The target is a DUF5082 domain-containing protein from Streptococcus.

Target sequence: MAKSKEREAQLKKNIENNTALKSKYERVRNSIESHNLHFSNEFIHINAFIEIAKDTLSKIDGNVGYGYLSNFREKLATEIKTLEEYRNHVQQSASSFKRMYETLETYITSLDILITNDKNELKAK

Starting minibinder sequence: MSDLERLLEALTDPDYDPDEVEDAKESYDDVIEDALEDMVEFADAIEEVARENEDDSEELQEAAERLARKARKALEEFRKSR

The two are predicted to dock like this:
């Protein structure tokens, strides 16, 4: 069995292009992994603290006798907003990189299959 | 343009610098830890003030104790996970 010279040249070109593309995806995937960019901290305990802190704000706000705590109340409210803002940014960033990581894994696997199939066809008699 | 090509452009952008992204993540973690440390200090201070003000002090003292426990737990666990 003989494949045409034109088909053989096309297979070699596809292998070269797909190998280069796979290498590019691997470099980005490895960069995400080595810098832990897809890592998401556990926020269970921070969330529990925020809940209790908001309850404390409500108690202070609900009793005029706690007016002497107004500076503490303002600082507590500010720190709650800070924690929520930075938690949200950390979670969103890690989630975005995790989606990118998973997408790259899928594309790398697909390229491996394409390259392997083309190499096998090239070797066939 | 396919989604794959957009992803490649974003991740292979000459401006993509994984060290800068990691430094930004570290900076966010520093702010979170500092806020938790401040909250432990604030909760301890409020607990002392509540003890000195007899009226309503039991409810406030109980709230401050819960706040301090949760802040310390959150700080401890956050430090482990950084």
């Amino acid at each position: 069995m003989a494949k045409s010279k034109e088909r053989e040249a096309q297979l070699k070109k596809n292998i070269e292009n797909n190998t280069a593309l796979k290498s590019k995806y691997e470099r980005v995937r490895n960069s995400i992994e080595s810098h832990n960019l897809h890592f998401s901290n556990e926020f269970i305990h921070i969330n529990a603290f925020i809940e209790i802190a908001k309850d404390t704000l409500s108690k202070i706000d609900g009793n005029v006798g706690y007016g002497y705590l107004s500076n503490f109340r303002e600082k507590l409210a500010t720190e709650i907003k800070t924690l929520e803002e930075y938690r949200n940014h950390v979670q969103q960033s890690a989630s975005s990189f995790k989606r990118m990581y998973e997408t790259l894994e899928t594309y790398i696997t697909s390229l491996d299959i394409l390259i392997t199939n083309d190499k096998n066809e090239l070797k066939a008699k | 343009m396919s989604d794959l090509e957009r992803l490649l452009e974003a991740l292979t952008d000459p401006d993509y610098d994984p060290d800068e992204v990691e430094d930004a993540k570290e900076s966010y973690d520093d702010v979170i830890e500092d806020a938790l440390e401040d909250m432990v200090e604030f909760a301890d201070a409020i607990e002392e003030v509540a003890r000195e003000n007899e009226d309503d002090s039991e409810e406030l003292q109980e709230a401050a104790e819960r706040l301090a426990r949760k802040a310390r737990k959150a700080l401890e666990e956050f430090r482990k996970s950084r």

Every structure and binding change described here is a model's prediction, not an experimental observation.

In the first round, the complex with the binder bearing L67Y/K73I is likely looser than with the starting design, our running best. Binder L67, in helix 3, rests against the target's F49 and I52, while K73 has no stable partner. The model cannot place the variant reliably. Tyrosine may be too bulky for the leucine's site, but the two edits cannot be judged separately.

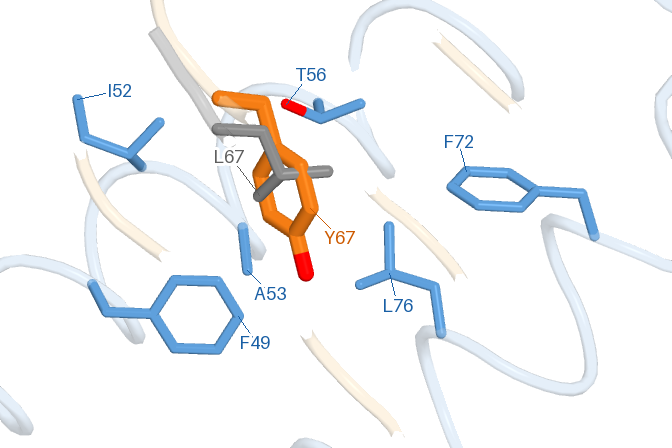
L67Y overlaid on the earlier pose near target F49 and I52, with the old side chain gray, the new one orange and target residues blue. Here and below, any dashes link polar atoms that lie close in one sampled model; the text follows the consensus of the predictions, so the two can differ.

If the binder undergoes E22N/L67K, its complex is predicted to form less readily. Binder E22, in helix 2, only grazes target H35, and the variant has no dependable binding mode. Lysine would bring a charge against the hydrophobic F49 and I52. Both replacements of L67 are consistent with a preference for leucine, though neither comes alone.

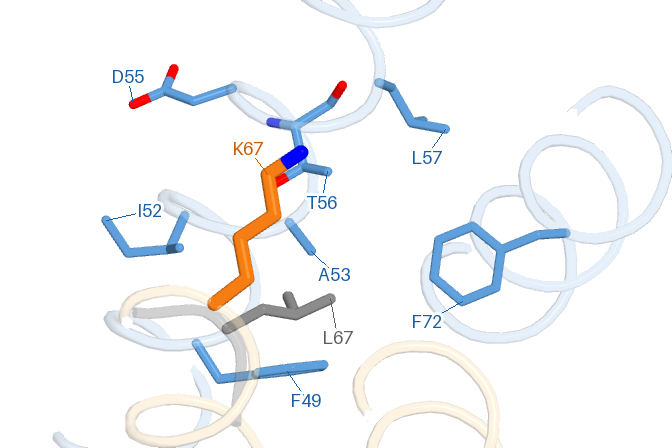
L67K overlaid on the earlier pose near target F49, I52 and T56.

Introducing L7E/A71V is expected to lower binding. Binder L7, in helix 1, lies against target M100, and A71, in helix 3, against target F49. The variant's placement is uncertain. Glutamate is a poor partner for methionine, and branched valine is less comfortable in a helix than alanine, so either could be responsible.

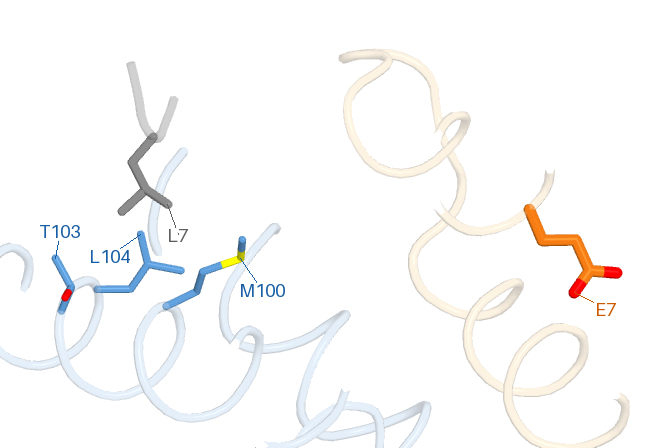
L7E overlaid on the earlier pose near target M100, T103 and L104.

The predictions place L7I/I32L below the running best. Binder L7 meets target M100, and I32, in helix 2, meets target V90. These swaps keep size and hydrophobicity and only move a branch point, yet the model no longer settles on a pose. Shape may matter, or the starting interface may simply be fragile.

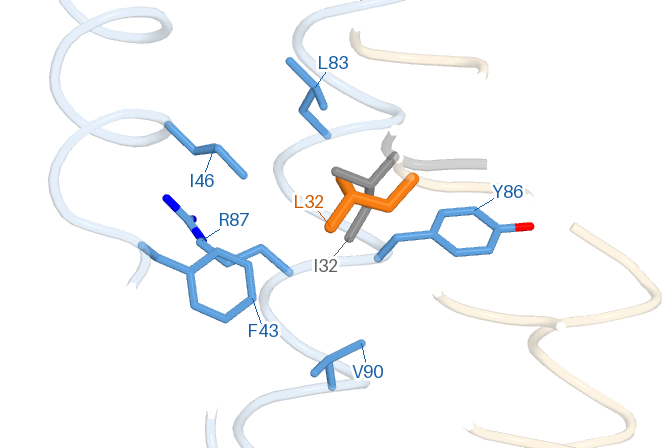
I32L overlaid on the earlier pose near target F43, Y86 and V90.

With A24L, predicted binding deteriorates relative to the running best. Binder A24, in helix 2, has no lasting contact with the target, and the variant cannot be positioned with confidence. The contacts do not explain this result.

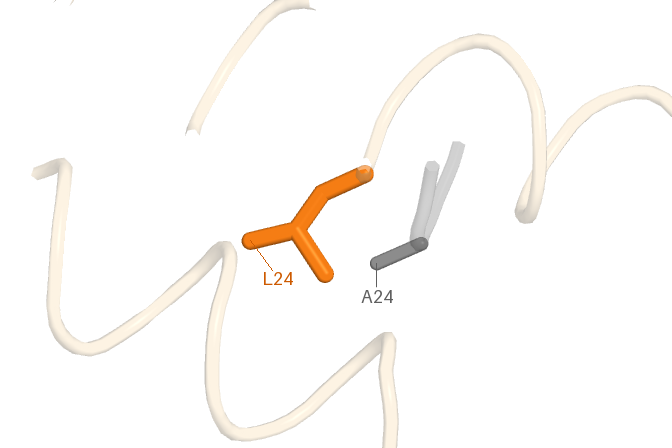
A24L, with no target residue close enough to be drawn.

Modeling suggests that the binder loses affinity upon K25S. Binder K25, also in helix 2, lacks a stable partner, and the variant's pose is unreliable. Serine supports a helix less well than lysine, which could matter, but no lost contact accounts for the drop.

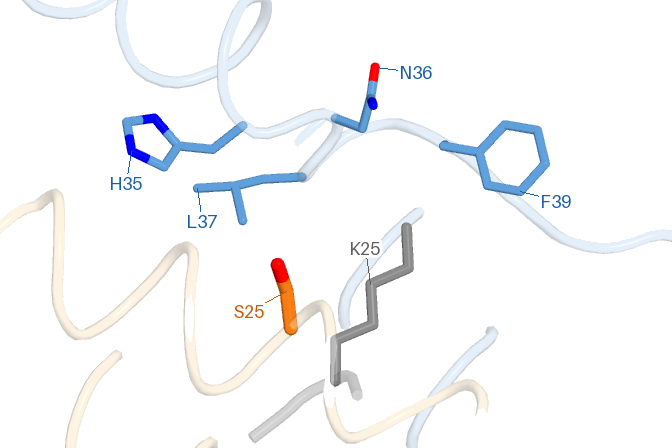
K25S overlaid on the earlier pose near target H35, N36, L37 and F39.

The complex with the binder bearing L60F is likely looser than with the running best. Binder L60, early in helix 3, brushes Y66 and L69 in a target loop. A larger side chain might seem a way to close the gap, but the model finds no convincing pose. The rigid ring may be the wrong shape here.

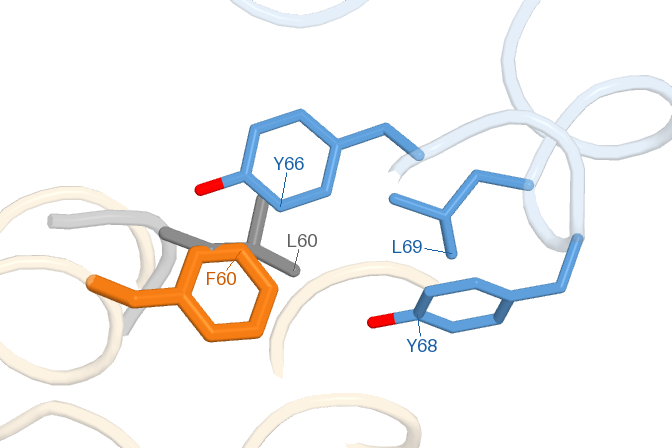
L60F overlaid on the earlier pose near target Y66, Y68 and L69.

If the binder undergoes E59I/F78I, the complex is expected to form less readily. In helix 3, binder E59 lies against target K59, while F78 has no consistent partner. The variant's placement is again unresolved. Removing an acid beside a lysine is a plausible cost, though F78I may contribute. The starting design remains the running best.

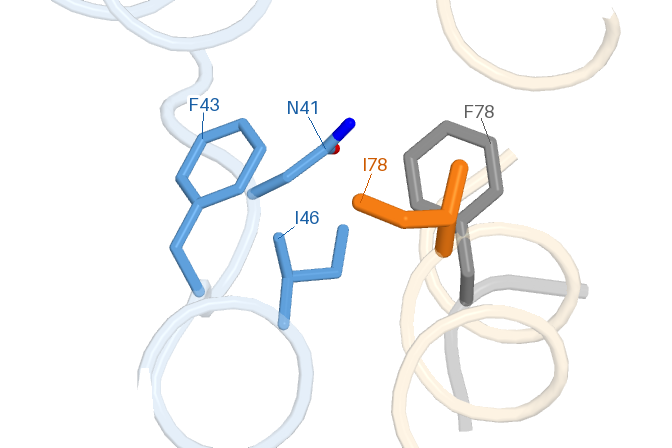
F78I overlaid on the earlier pose near target N41, F43 and I46.

Introducing P18F is predicted to raise binding greatly. Binder P18, at the start of helix 2, makes no lasting contact, whereas phenylalanine settles against target S31, H35 and L37. Helix 1 gains too: binder L4 reaches target M100 and T103, and L7 reaches S96. The ring probably covers surface that proline left unused and steadies this end of the binder. P18F is carried forward into the new running best.

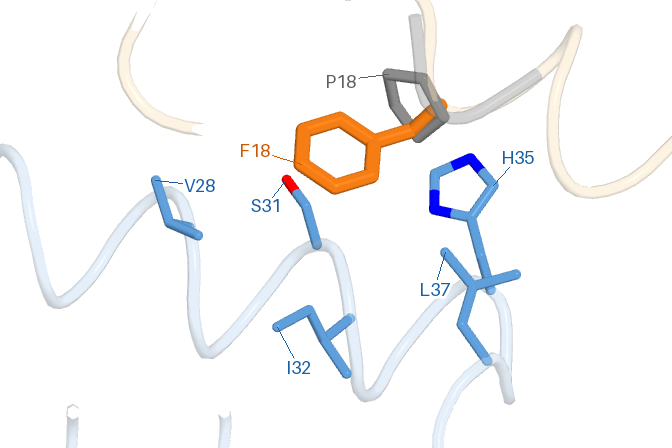
P18F among target V28, S31, I32, H35 and L37.

The model ranks D56E/S57T below the running best. In the loop before helix 3, binder D56 touches target Y66 and Y68 and hydrogen-bonds to Y68. E56 retains neither arrangement, making a backbone hydrogen bond to Y66 instead. T57 grazes both tyrosines, where serine had no stable contact, and binder L4 loses target T103. The shorter acid may fit this loop better, although its edit is not isolated.

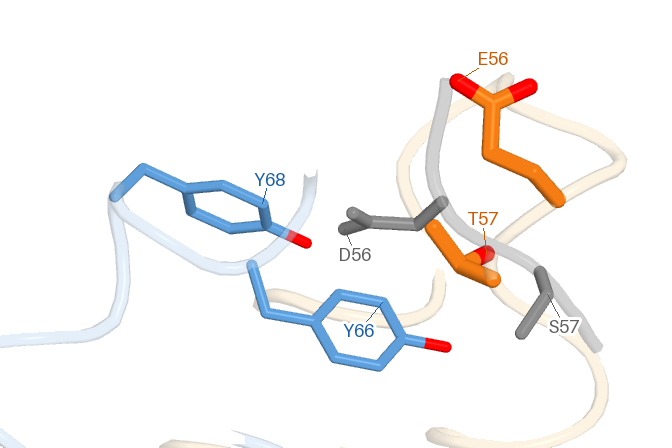
D56E/S57T beside target Y66 and Y68.

With A24L, now made on the P18F background, predicted binding is essentially unchanged, and the edit is not kept. Neither residue at 24 holds a target contact. Elsewhere, binder K25 gains a hydrogen bond to the backbone of target F39, and binder M39 reaches target I80, without net benefit. The same edit cost the starting design its pose, so some early losses may reflect a fragile interface more than a specific clash.

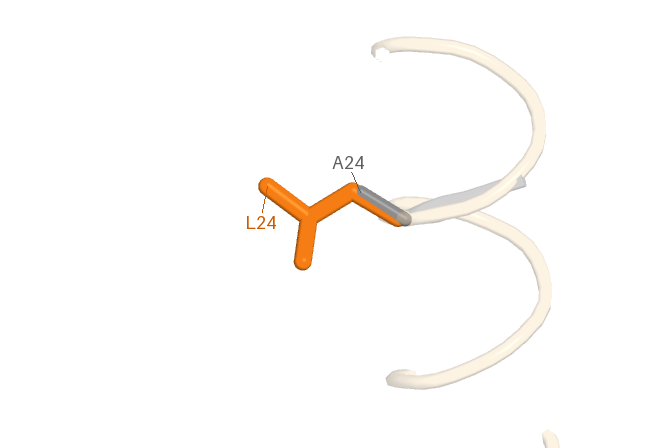
A24L, with no target residue within drawing distance.

Modeling suggests that the binder loses much of its affinity upon L11M/N53I. Binder L11, in helix 1, nestles among target V28, F97 and M100, while N53, in the loop after helix 2, leans on target Y68. No trustworthy pose remains. Flexible methionine may fill the hydrophobic site less snugly, or isoleucine may strain a loop suited to asparagine.

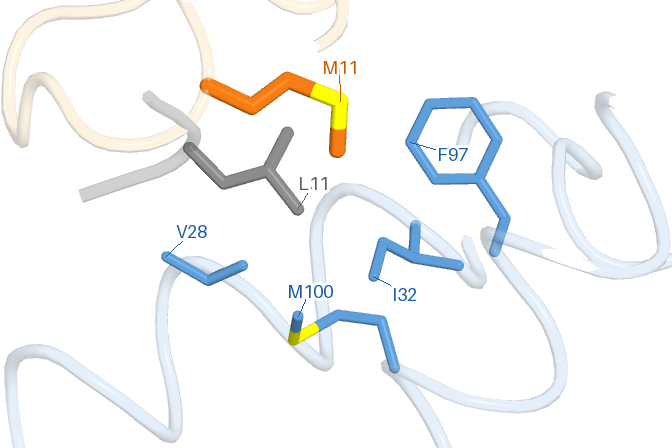
L11M overlaid on the earlier pose near target V28, F97 and M100.

The complex with the binder bearing E59L is likely far looser than with the running best. Binder E59 only skims target K59. Leucine contacts both K59 and Y66, but the binder shifts. In helix 1, L8 trades target Y25 for T103 and L104, L4 loses T103, and L7 loses S96. Together with the E59I variant, this suggests that an acid near the target's lysine is worth more than extra hydrophobic contact.

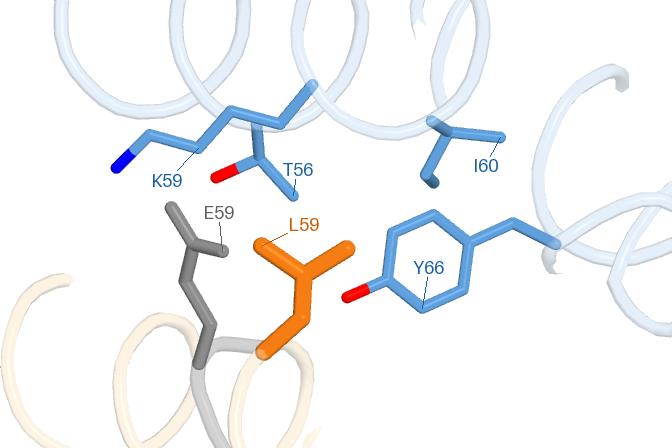
E59L near target K59 and Y66, with the old binder overlaid on the new pose.

If the binder undergoes L60M/K73Y, its complex is predicted to form more readily. Methionine keeps binder L60's contacts with target Y66 and L69 and adds target I60. Tyrosine lies against target H45, as K73 does in the running best. Binder K25 gains a hydrogen bond to the backbone of target F39, binder M39 reaches I80, F42 trades F72 for E79, and K70 loses I52. Methionine may bend into space that phenylalanine could not use, and tyrosine offers histidine a broad ring, but neither edit can claim the gain alone. Both join the running best.

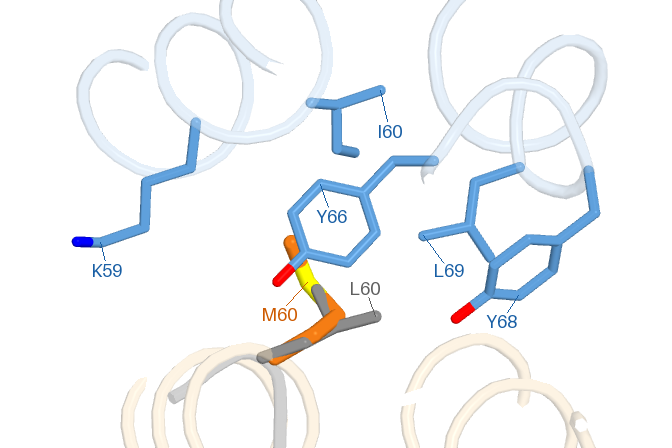
L60M near target I60, Y66 and L69.

Introducing V21F/D34E, both in helix 2, is expected to lower binding. Phenylalanine meets the same target residues as binder V21, namely L37 and F97, and neither acid at 34 engages the target. Binder L8 gains target L104, but L4, L7 and L11 lose T103, S96 and F97, respectively. The larger ring may be crowding helix 1, though D34E cannot be excluded.

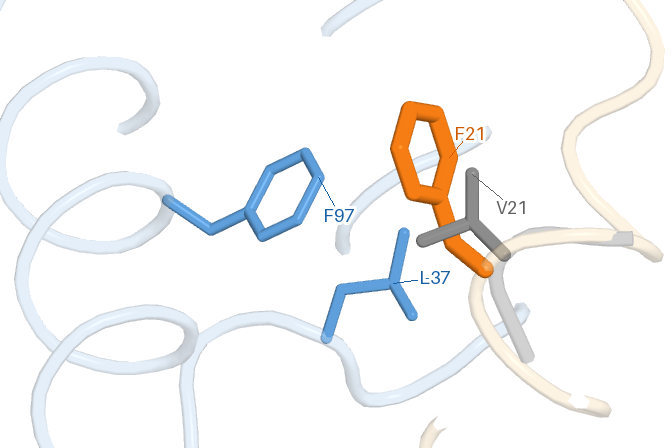
V21F beside target L37 and F97.

The predictions put D29F far below the running best. Binder D29, in helix 2, hydrogen-bonds to target N41. Phenylalanine cannot make that bond and lies against target H35 and L37 instead, the patch F18 occupies in the running best. The binder moves, and its L4 leaves target R99, M100 and T103 for S93 and F97. The polar bond probably helps hold the helices in register.

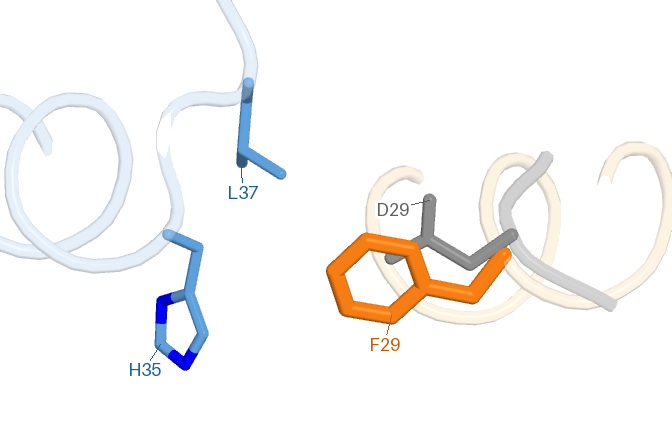
D29F near target H35 and L37, with the old binder overlaid on the new pose.

With D29F/R66E, predicted binding deteriorates sharply. F29 again exchanges the bond to target N41 for H35 and L37, and the shift again pulls binder L4 from target R99, M100 and T103. Binder R66, in helix 3, grazes target I52 and K59, while glutamate finds no stable partner. D29F alone does similar damage, and the charge reversal does not rescue it.

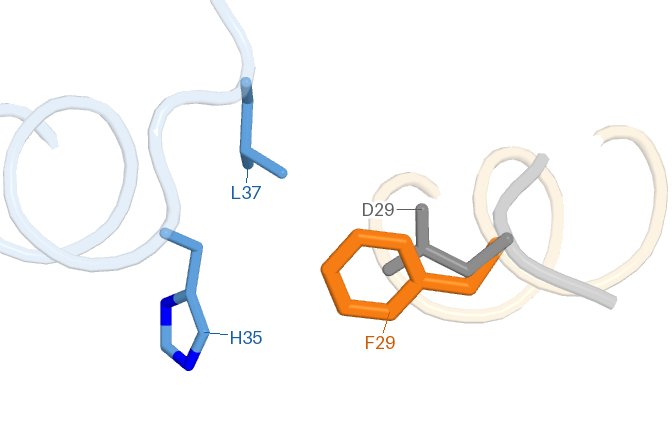
D29F from the double edit near target H35 and L37, with the old binder overlaid on the new pose.

Modeling suggests that the binder loses a great deal of affinity upon D38L. Binder D38, in helix 2, sits against target E79, an apparently unfavorable pairing of like charges. Leucine removes that pairing and touches target E79, T82, L83 and Y86. Yet the pose shifts, and binder L4, L7 and L8 lose target T103, S96 and Y25, respectively. A better-looking local fit seems to come at the expense of helix 1.

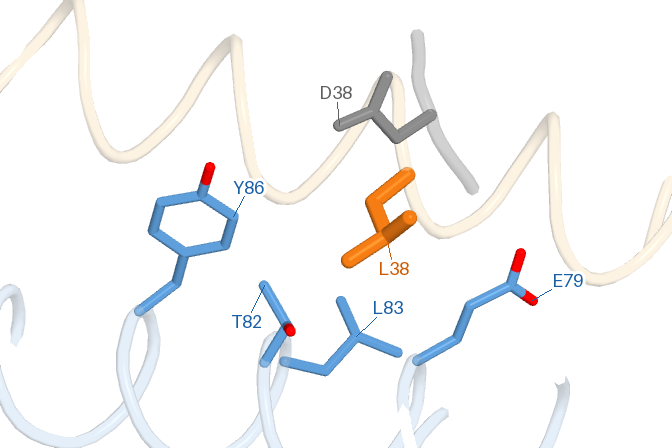
D38L near target E79, T82, L83 and Y86, with the old binder overlaid on the new pose.

The complex with the binder bearing M39F/A71P is likely far looser than with the running best. Binder M39, in helix 2, fits among target F49, L76, E79 and I80, and A71 also touches F49. The variant docks differently, with F39 against target I46, Y86, R87 and V90, and P71 just reaching Y86. The ring may not fit methionine's pocket, and proline probably disrupts helix 3. Either could displace the binder.

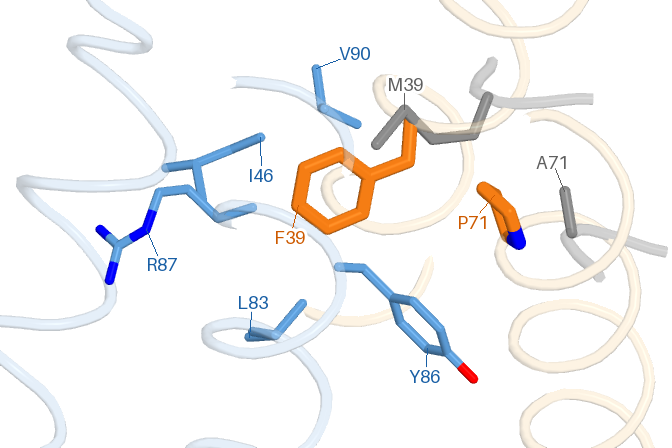
M39F/A71P near target I46, Y86, R87 and V90, with the old binder overlaid on the new pose.

The best design overall is P18F/L60M/K73Y, with a confidently modeled interface and far better predicted binding than the start.

Final sequence: MSDLERLLEALTDPDYDFDEVEDAKESYDDVIEDALEDMVEFADAIEEVARENEDDSEEMQEAAERLARKARYALEEFRKSR

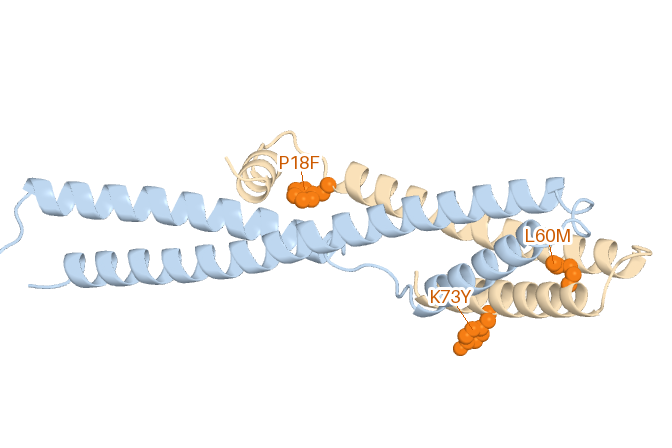
The whole final complex, with the target pale blue, the binder pale orange and the side chains that differ from the start as orange spheres.

The predictions favor a long, mostly hydrophobic interface held at both ends. At one end, an aromatic residue at binder position 18 covers target S31, H35 and L37, the clearest single gain. Beside it, binder L4, L7, L8 and L11 gather around target M100, and compact V21 meets L37 and F97. In the middle, binder Y28 and I32 rest on target Y86, while M39, L67 and small A71 surround target F49. At the other end, flexible M60 reaches target I60, Y66 and L69. It is favored together with Y73, which lies on target H45.

The model also favors keeping the polar pairs: binder D29 with target N41, D56 with Y68, and E59 in its final salt bridge with target K59. It disfavors hydrophobic replacements at binder 29, 38 and 59, even where they add local contacts. On the weaker evidence of paired edits, avoid extra bulk at 21, 39 and 67, charges at 7 and 67, and proline within helix 3.